# Nanobody mutations against a Paenibacillus DUF1048 protein

The target was a DUF1048 domain-containing protein from Paenibacillus.

Target sequence: MTLRDIFEGKKKWRAHVARVKALPREYQTVYAEIQKYLFKAGPAEVTEGNDLLAGILDLFEEGAGMGKGVLEVTGRDVAAFCDDLIKESSL

Starting nanobody, numbered sequentially along the chain: EVQLVESGGGLVQTGDSLRLSCAASGSSGDIVLFAWFRQAPGKQRELVARVLLVGLTKYADFAKVRFTISRDTAKQTVYLQMSSLRPEDTAVYYCAVGWHRETYWGQGTQVTVSS

A model of the two together, with the target as the first chain:
Amino acid sequence: MTLRDIFEGKKKWRAHVARVKALPREYQTVYAEIQKYLFKAGPAEVTEGNDLLAGILDLFEEGAGMGKGVLEVTGRDVAAFCDDLIKESSL
Amino acid sequence: EVQLVESGGGLVQTGDSLRLSCAASGSSGDIVLFAWFRQAPGKQRELVARVLLVGLTKYADFAKVRFTISRDTAKQTVYLQMSSLRPEDTAVYYCAVGWHRETYWGQGTQVTVSS
């Protein structure tokens, strides 16, 4: 592991956190709930969980940019949204 | 509830390409999970590929090189681009949708690959 690898990982983490904080408040609240839900029920692999969260952030930024409410993006049942995202093996 | 319309199947020759389509309607929001399955006579239905609303894809080993799944969220439509088709790809291909913890299935479209 190089100094470049350490700084790149920390830089990516800080950039991700900054993007979340730039979302409208309602999106930040739902993002936090999704993060907790996926930590409990989601994939055990850290990389796979991070890929899901990165994808969700992209989706939320797109929805916020279109003026949508966060529940228009996820649906009213946020847990069901998460379950559908992690359902891949049960199809 | 969710209704699925599949298209694009048919009879082709070994080496040909086909593109399958599946349009979803009746959901109150964007479909979270689209998948393609296939079932050959006498065999169990098997996953070909799936794509999530968040853009992540997964493929069965046999499909990784020759098939590409994609989606158009604005049209709520999933596609399967199949290339270099072989007789063993002959099957009924089913669109599957994950929405609010339920799974919805299309009627299936026949793909037949002749020698």

All structures and binding outcomes described here were computed, and none was measured.

## 1. L53F + E102D

Binder L53, in CDR2, lay against target L59, and binder E102, in CDR3, made a backbone hydrogen bond to target K87. With both mutations in place, the binder was predicted to bind about as well as before, and the starting sequence remained the working design.

In a shifted pose, F53 covered target G55, I56 and L85, while binder V54 lost G55 and I56. D102 had no stable contact. Gains and losses may simply have balanced.

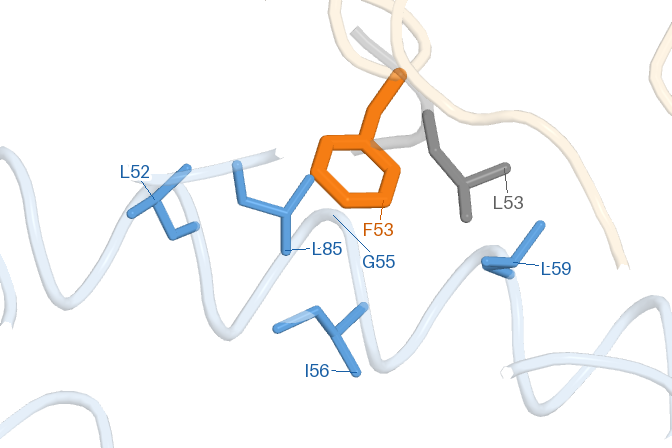
L53F near target G55, I56, L59 and L85, with the old binder overlaid on the new pose (old side chain gray, new one orange, target residues blue). Dashes in these pictures mark polar contacts in a single prediction; a bond that most other predictions lack is treated as absent in the text.

## 2. V32F + R50L

Binder V32, in CDR1, sat against target F81, D84 and L85, and binder R50 formed a salt bridge with target E88. Predicted affinity fell far below that of the working design, and the pair was dropped.

The variant could not be placed reliably, so no contacts explained the loss. Phenylalanine may have been too large for the valine's site, though leucine also removed a favorable charge.

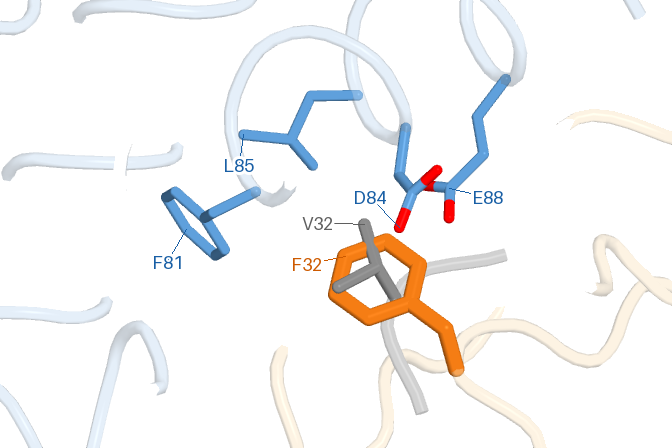
V32F, with target F81, D84, L85 and E88.

## 3. L56V + E102T

Binder L56 rested on target D51 and L52, while the backbone of binder E102 bonded to target K87. With these mutations, the binder was expected to grip the target less well, and neither was kept.

The shorter V56 only grazed D51, and T102 had no lasting partner. Either loss could have mattered, and a new contact between binder H100 and target A80 apparently did not compensate.

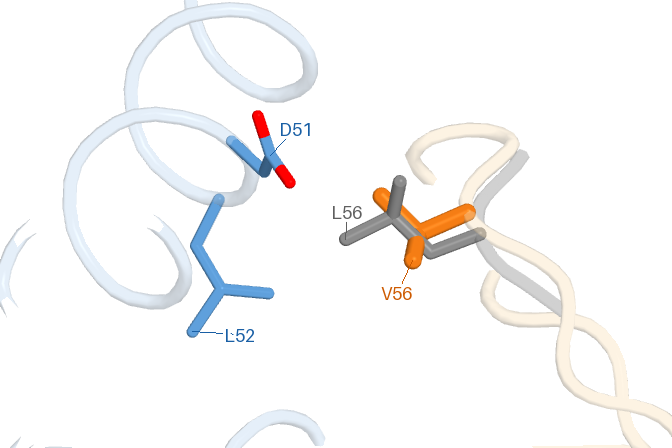
L56V, with target D51 and L52.

## 4. W99H + H100N

In the binder's CDR3, W99 brushed target D84 and H100 made a backbone hydrogen bond to it. With W99H + H100N in place, predicted binding improved, and both entered the working design.

H99 still brushed D84 and N100 kept the backbone bond, so the contacts did not account for the gain. Smaller side chains may have suited the loop's bound shape.

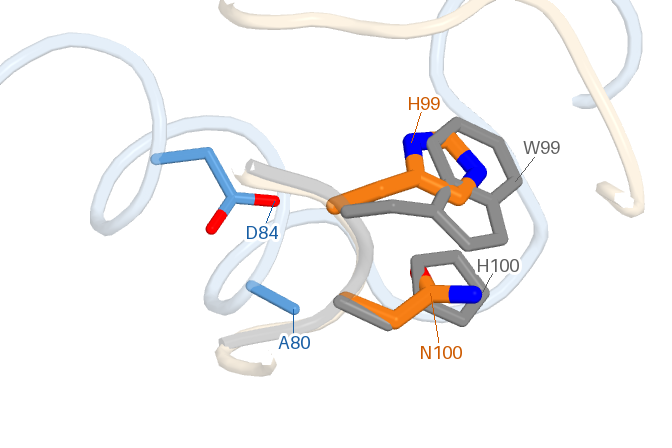
W99H + H100N, with target A80 and D84.

## 5. S28D + G98T

Binder S28 had no consistent target contact, and binder G98 only skimmed target D84. Computed affinity diminished relative to the working design, which stayed as it was.

D28 formed a salt bridge and a hydrogen bond with target R76, and T98 met target D84 and hydrogen-bonded to E88. However, the pose moved, and binder L52 and L56 lost their packing. The new polar contacts may not have repaid that loss in CDR2.

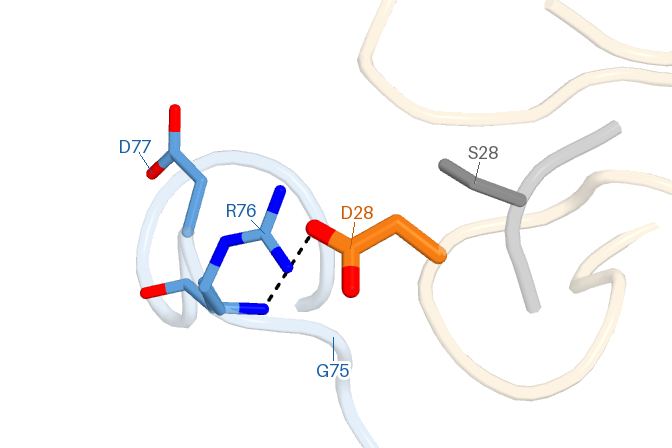
S28D, with target G75, R76 and D77.

## 6. V32L + L56I

Binder V32 contacted target F81, D84 and L85, and binder L56 contacted target D51 and L52. With this pair, the modelled grip was far weaker, and the variant was set aside.

No trustworthy pose emerged to show why. Both mutations preserved hydrophobic character, which pointed to shape. As in step 2, a larger residue at position 32 was a suspect, but it had not been tested alone.

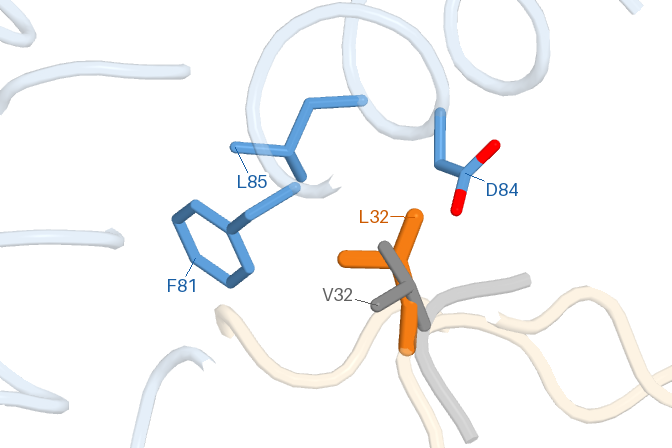
V32L, with target F81, D84 and L85.

## 7. V54I + R101E

Binder V54 lay on target G55, I56 and L85. Binder R101 formed salt bridges with target D77 and D83, leaned on A79 and A80, and bonded to D84 through its backbone. With both replaced, the binder was predicted to bind far worse, and the pair was rejected.

I54 kept the valine's contacts and added target L52. E101 kept the backbone bond but lost both salt bridges and put a negative charge beside D83. Charge reversal at this acidic patch was the likelier cause.

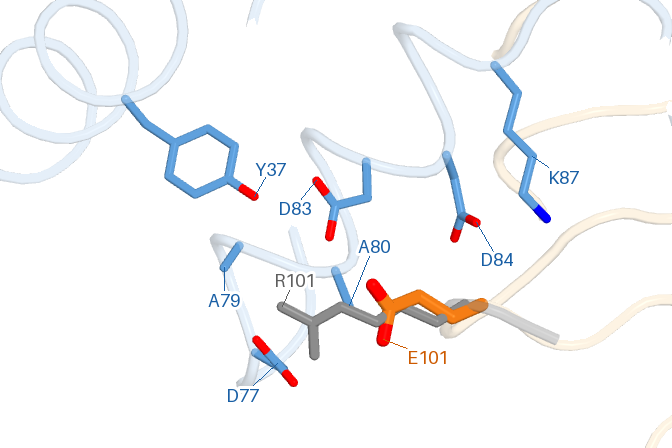
R101E, with target D77, A79, A80, D83 and D84.

## 8. V32W + L52M

Binder V32 and L52 both touched target L85, and V32 also met F81 and D84. Predicted affinity dropped steeply, so the working design was unchanged.

W32 contacted target A80, F81 and D84 but not L85, while M52 stretched across L85, E88 and S89. The pose shifted, costing binder R101 its packing on target D83 and binder T103 its hydrogen bond to target K87. The bulky indole may have pushed the binder out of register.

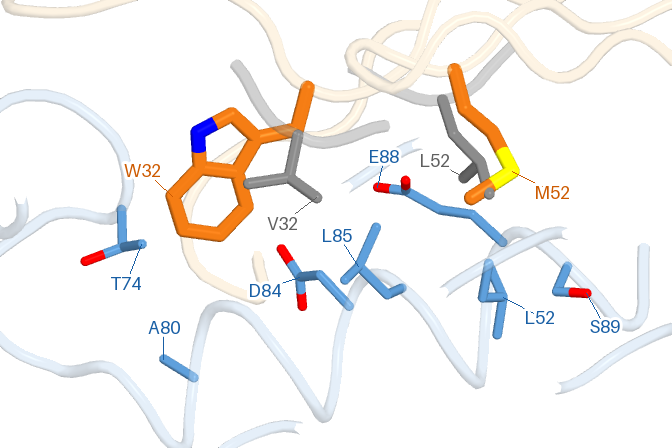
V32W + L52M, with target A80, D84, L85, E88 and S89.

## 9. V32H + T103L

Binder V32 occupied its site on target F81, D84 and L85, and binder T103 hydrogen-bonded to target K87. With these mutations, the binder was expected to hold the target far less tightly, and both were discarded.

In an altered pose, H32 hydrogen-bonded to D84 but left L85. L103, lacking a hydroxyl, made no stable contact. The new bond was probably a poor trade for nonpolar packing and the bond to K87.

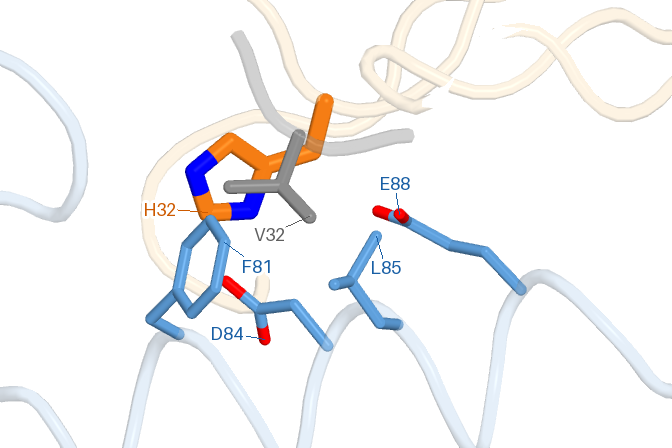
V32H, with target F81, D84, L85 and E88.

## 10. V32S + L56M

This step changed binder V32, on target F81, D84 and L85, along with binder L56, on target D51 and L52. With the pair in place, computed binding was much poorer, and neither was carried forward.

The pose moved again. S32 hydrogen-bonded to D84 but lost F81 and L85, and M56 retained only D51. Both positions had given up hydrophobic partners, suggesting that small size alone was not enough at position 32.

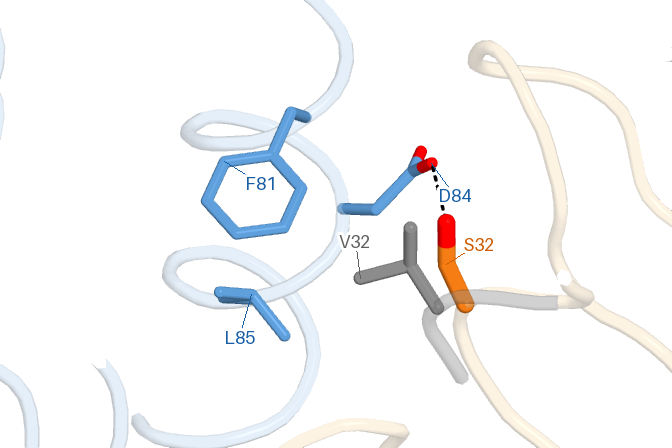
V32S, with target F81, D84 and L85.

## 11. L33I + N100L

Binder L33 touched target L91, at the end of the chain, and binder N100 made a backbone hydrogen bond to target D84. Modelled affinity declined, and the working design stood.

I33 contacted D84 instead of L91, exchanging a nonpolar partner for a charged one. L100 preserved the backbone bond but gained no packing for its hydrophobic side chain. Either change could have been responsible.

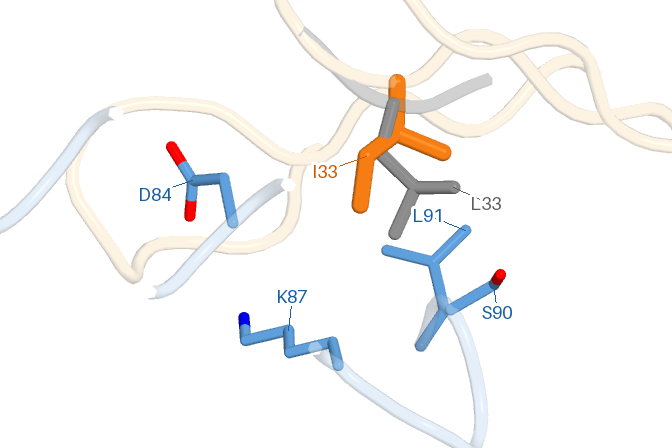
L33I, with target D84, K87, S90 and L91.

## 12. G55S + L56I

In the binder's CDR2, G55 had no regular partner and L56 lay against target D51 and L52. With G55S + L56I, the binder was predicted to grip better, and both joined the working design.

The new residues made only glancing contacts, S55 with target D58 and I56 with target D51, L52 and G55. The pose shifted, however: binder V54 left target G55 and I56, and binder D30 gained a salt bridge to target K68 and a backbone-to-backbone hydrogen bond with V73. The benefit may therefore have been indirect. Tolerance of L56I here also cast more suspicion on V32L in step 6.

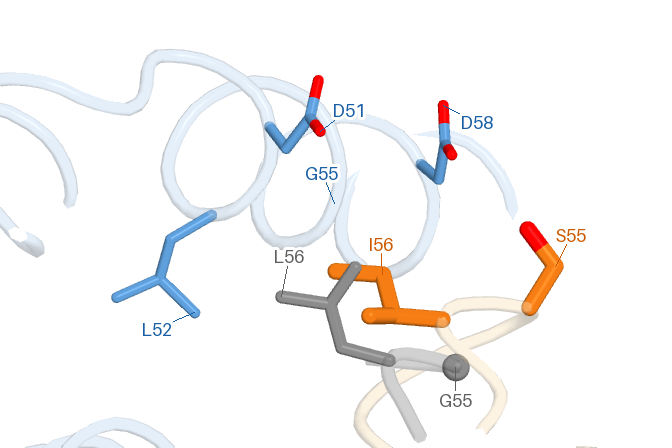
G55S + L56I, with target D51, L52, G55 and D58.

## 13. G29H + R50E

Binder G29 lightly touched the target from E72 to G75, and binder R50 now only grazed target E88. With both mutations in place, predicted binding was far worse, and they were dropped.

There was no dependable pose to interpret. Glutamate could have been repelled by E88, or histidine could have crowded a loop position suited to a small residue.

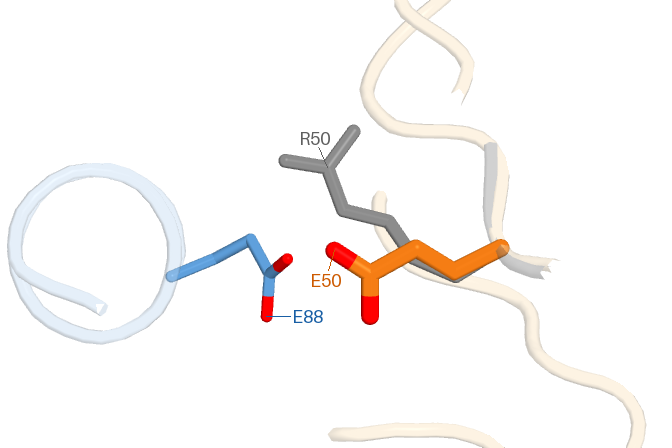
R50E near target E88, with the variant overlaid on the earlier design's pose.

## 14. V32K + R101H

Binder V32 rested on target F81 and L85, while binder R101 bridged target D77 and D83 and lay against A80. Computed affinity was greatly diminished, and the working design was retained.

K32 kept both hydrophobic partners and added a salt bridge to target D84. H101 held only the backbone bond to D84. Histidine is shorter than arginine and mostly neutral, so the lost salt bridges offered the clearest explanation, although lysine at a partly nonpolar site may also have carried a cost.

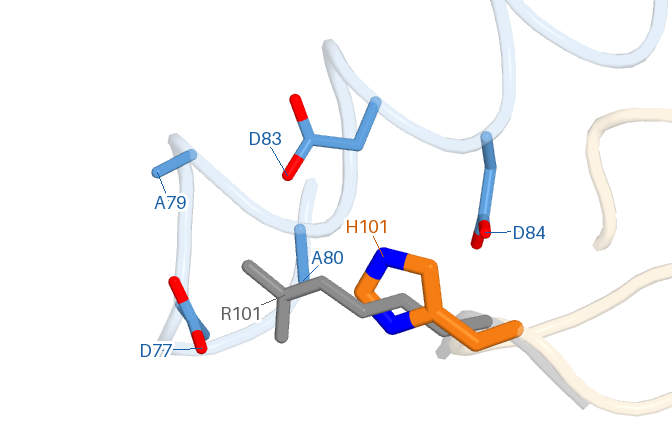
R101H, with target D77, A79, A80, D83 and D84.

## 15. L53Q + R101A

Binder L53 nestled among target G55, I56, L59 and L85, and binder R101 paired with target D77 and D83. With these mutations, the expected grip was far weaker, and neither was adopted.

Q53 hydrogen-bonded to the backbone of target L52 but lost I56 and L59. A101 kept just the backbone bond to target D84. Together with steps 7 and 14, this suggested that the arginine side chain mattered, though lost hydrophobic packing at position 53 may have contributed.

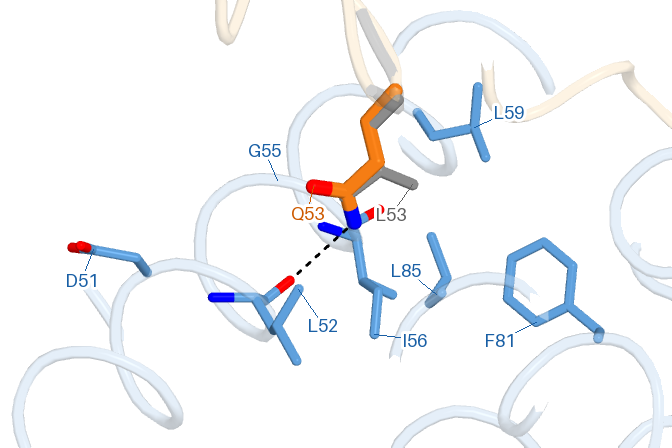
L53Q, with target L52, G55, I56, L59 and L85.

## 16. G29S + D30S

Binder G29 skimmed target E72 to G75, and binder D30 had a salt bridge to target K68 and a backbone bond with V73. With serine at both positions, the binder was predicted to bind about the same, and the working design did not change.

S29 remained in light contact. S30 lost the salt bridge but kept its packing and backbone bond with V73, which may have mattered more than the charge.

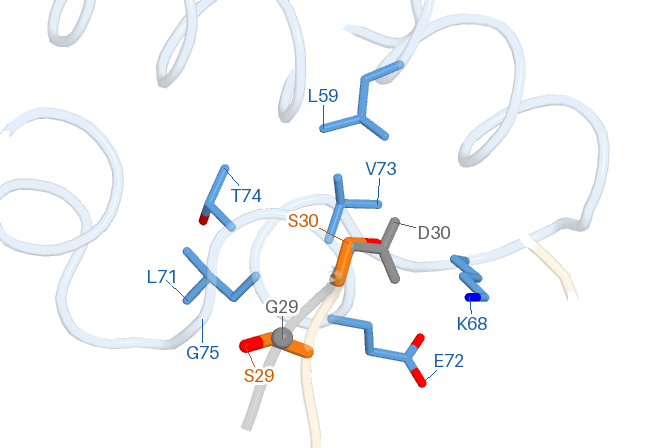
G29S + D30S, with target K68 and L71 through G75.

## 17. D30S + R50N

Binder D30 engaged target K68 and V73, while binder R50 made slight contact with target E88. Predicted affinity was essentially retained, and the pair was not taken up.

S30 again lost K68, but it touched target L59 and added a hydrogen bond to the V73 backbone. N50 brushed target L91. Neither original charge appeared essential in this pose.

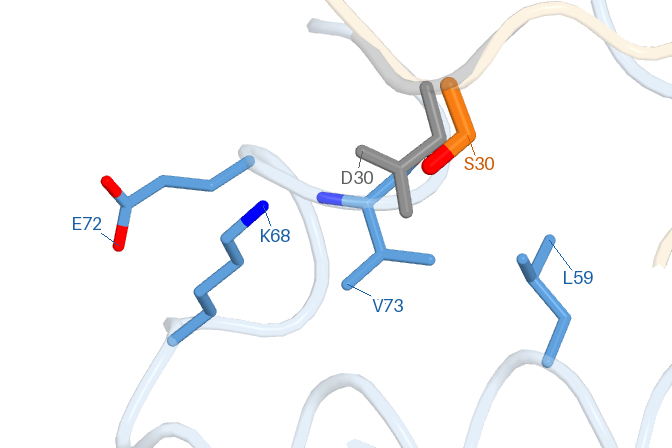
D30S, with target L59, K68, E72 and V73.

## 18. I31P + V54L

Binder I31 had no persistent target contact, and binder V54 lay on target D58, L59 and E62. With this pair, the modelled grip was about the same, leaving the working design in place.

P31 likewise found no partner, and L54 met the same residues as valine. Binder D30 gained target L59 as binder L53 lost it. The larger side chain at position 54 seemed to fit without adding much.

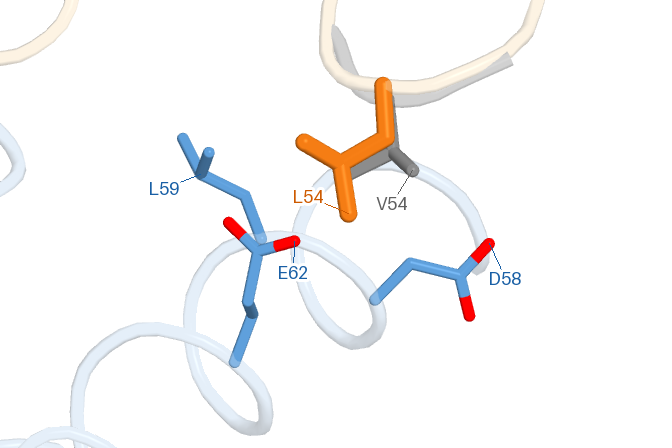
V54L, with target D58, L59 and E62.

## 19. I31P + G98T

Binder I31 lacked a stable partner, and binder G98 barely reached target D84. With I31P + G98T in place, the binder was predicted to bind better, and this became the working design.

P31 still made no lasting contact, whereas T98 sat against target D84 and E88 and hydrogen-bonded to E88. Since I31P had brought no evident gain in step 18, threonine was the likelier contributor. Yet it had made the same contacts in step 5, where predicted binding fell, so any benefit seemed to depend on the accompanying mutations or the pose.

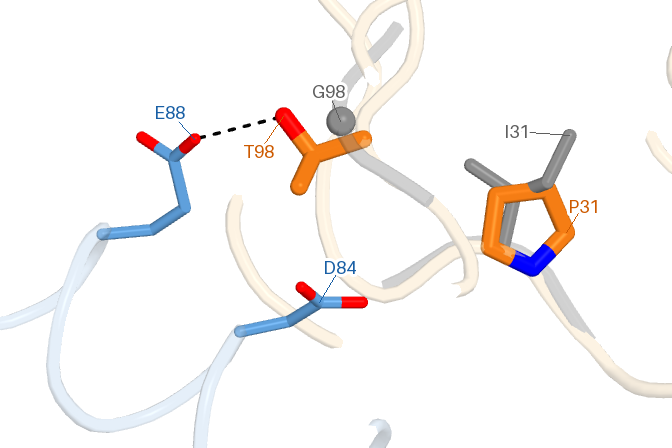
I31P + G98T, with target D84 and E88.

## The best design and what the target wanted

The best design came from step 19 and carried I31P + G55S + L56I + G98T + W99H + H100N. It was predicted to bind far better than the starting nanobody, with a confidently modelled interface.

Final sequence: EVQLVESGGGLVQTGDSLRLSCAASGSSGDPVLFAWFRQAPGKQRELVARVLLVSITKYADFAKVRFTISRDTAKQTVYLQMSSLRPEDTAVYYCAVTHNRETYWGQGTQVTVSS

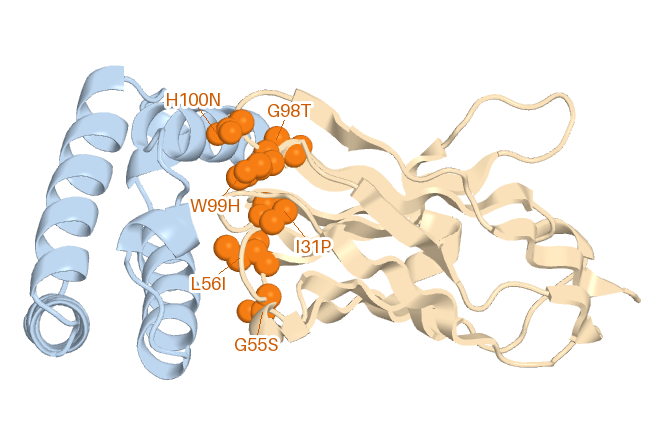
The final complex, with the target pale blue, the binder pale orange and side chains that differ from the start as orange spheres.

The predictions most consistently favored valine at binder position 32, against target F81, D84 and L85, and arginine at 101, reaching target D77 and D83. Every variant that replaced either fared far worse, although each also carried a second mutation.

They also favored nonpolar CDR2 side chains on the target's helices, with binder L53 on G55, I56 and L85, and valine or leucine at 54 on D58, L59 and E62. Polar contacts completed the interface: binder T98 and R50 bonded to target E88, and the backbones of binder D30 and N100 bonded to target V73 and D84, respectively. Serine at 30 and asparagine at 50 were tolerated.

The predictions argued against larger or polar residues at binder position 32, shorter or acidic ones at 101, and possibly an acid at 50. New hydrogen bonds and salt bridges generally did not pay off when the binder gave up hydrophobic packing without replacing it.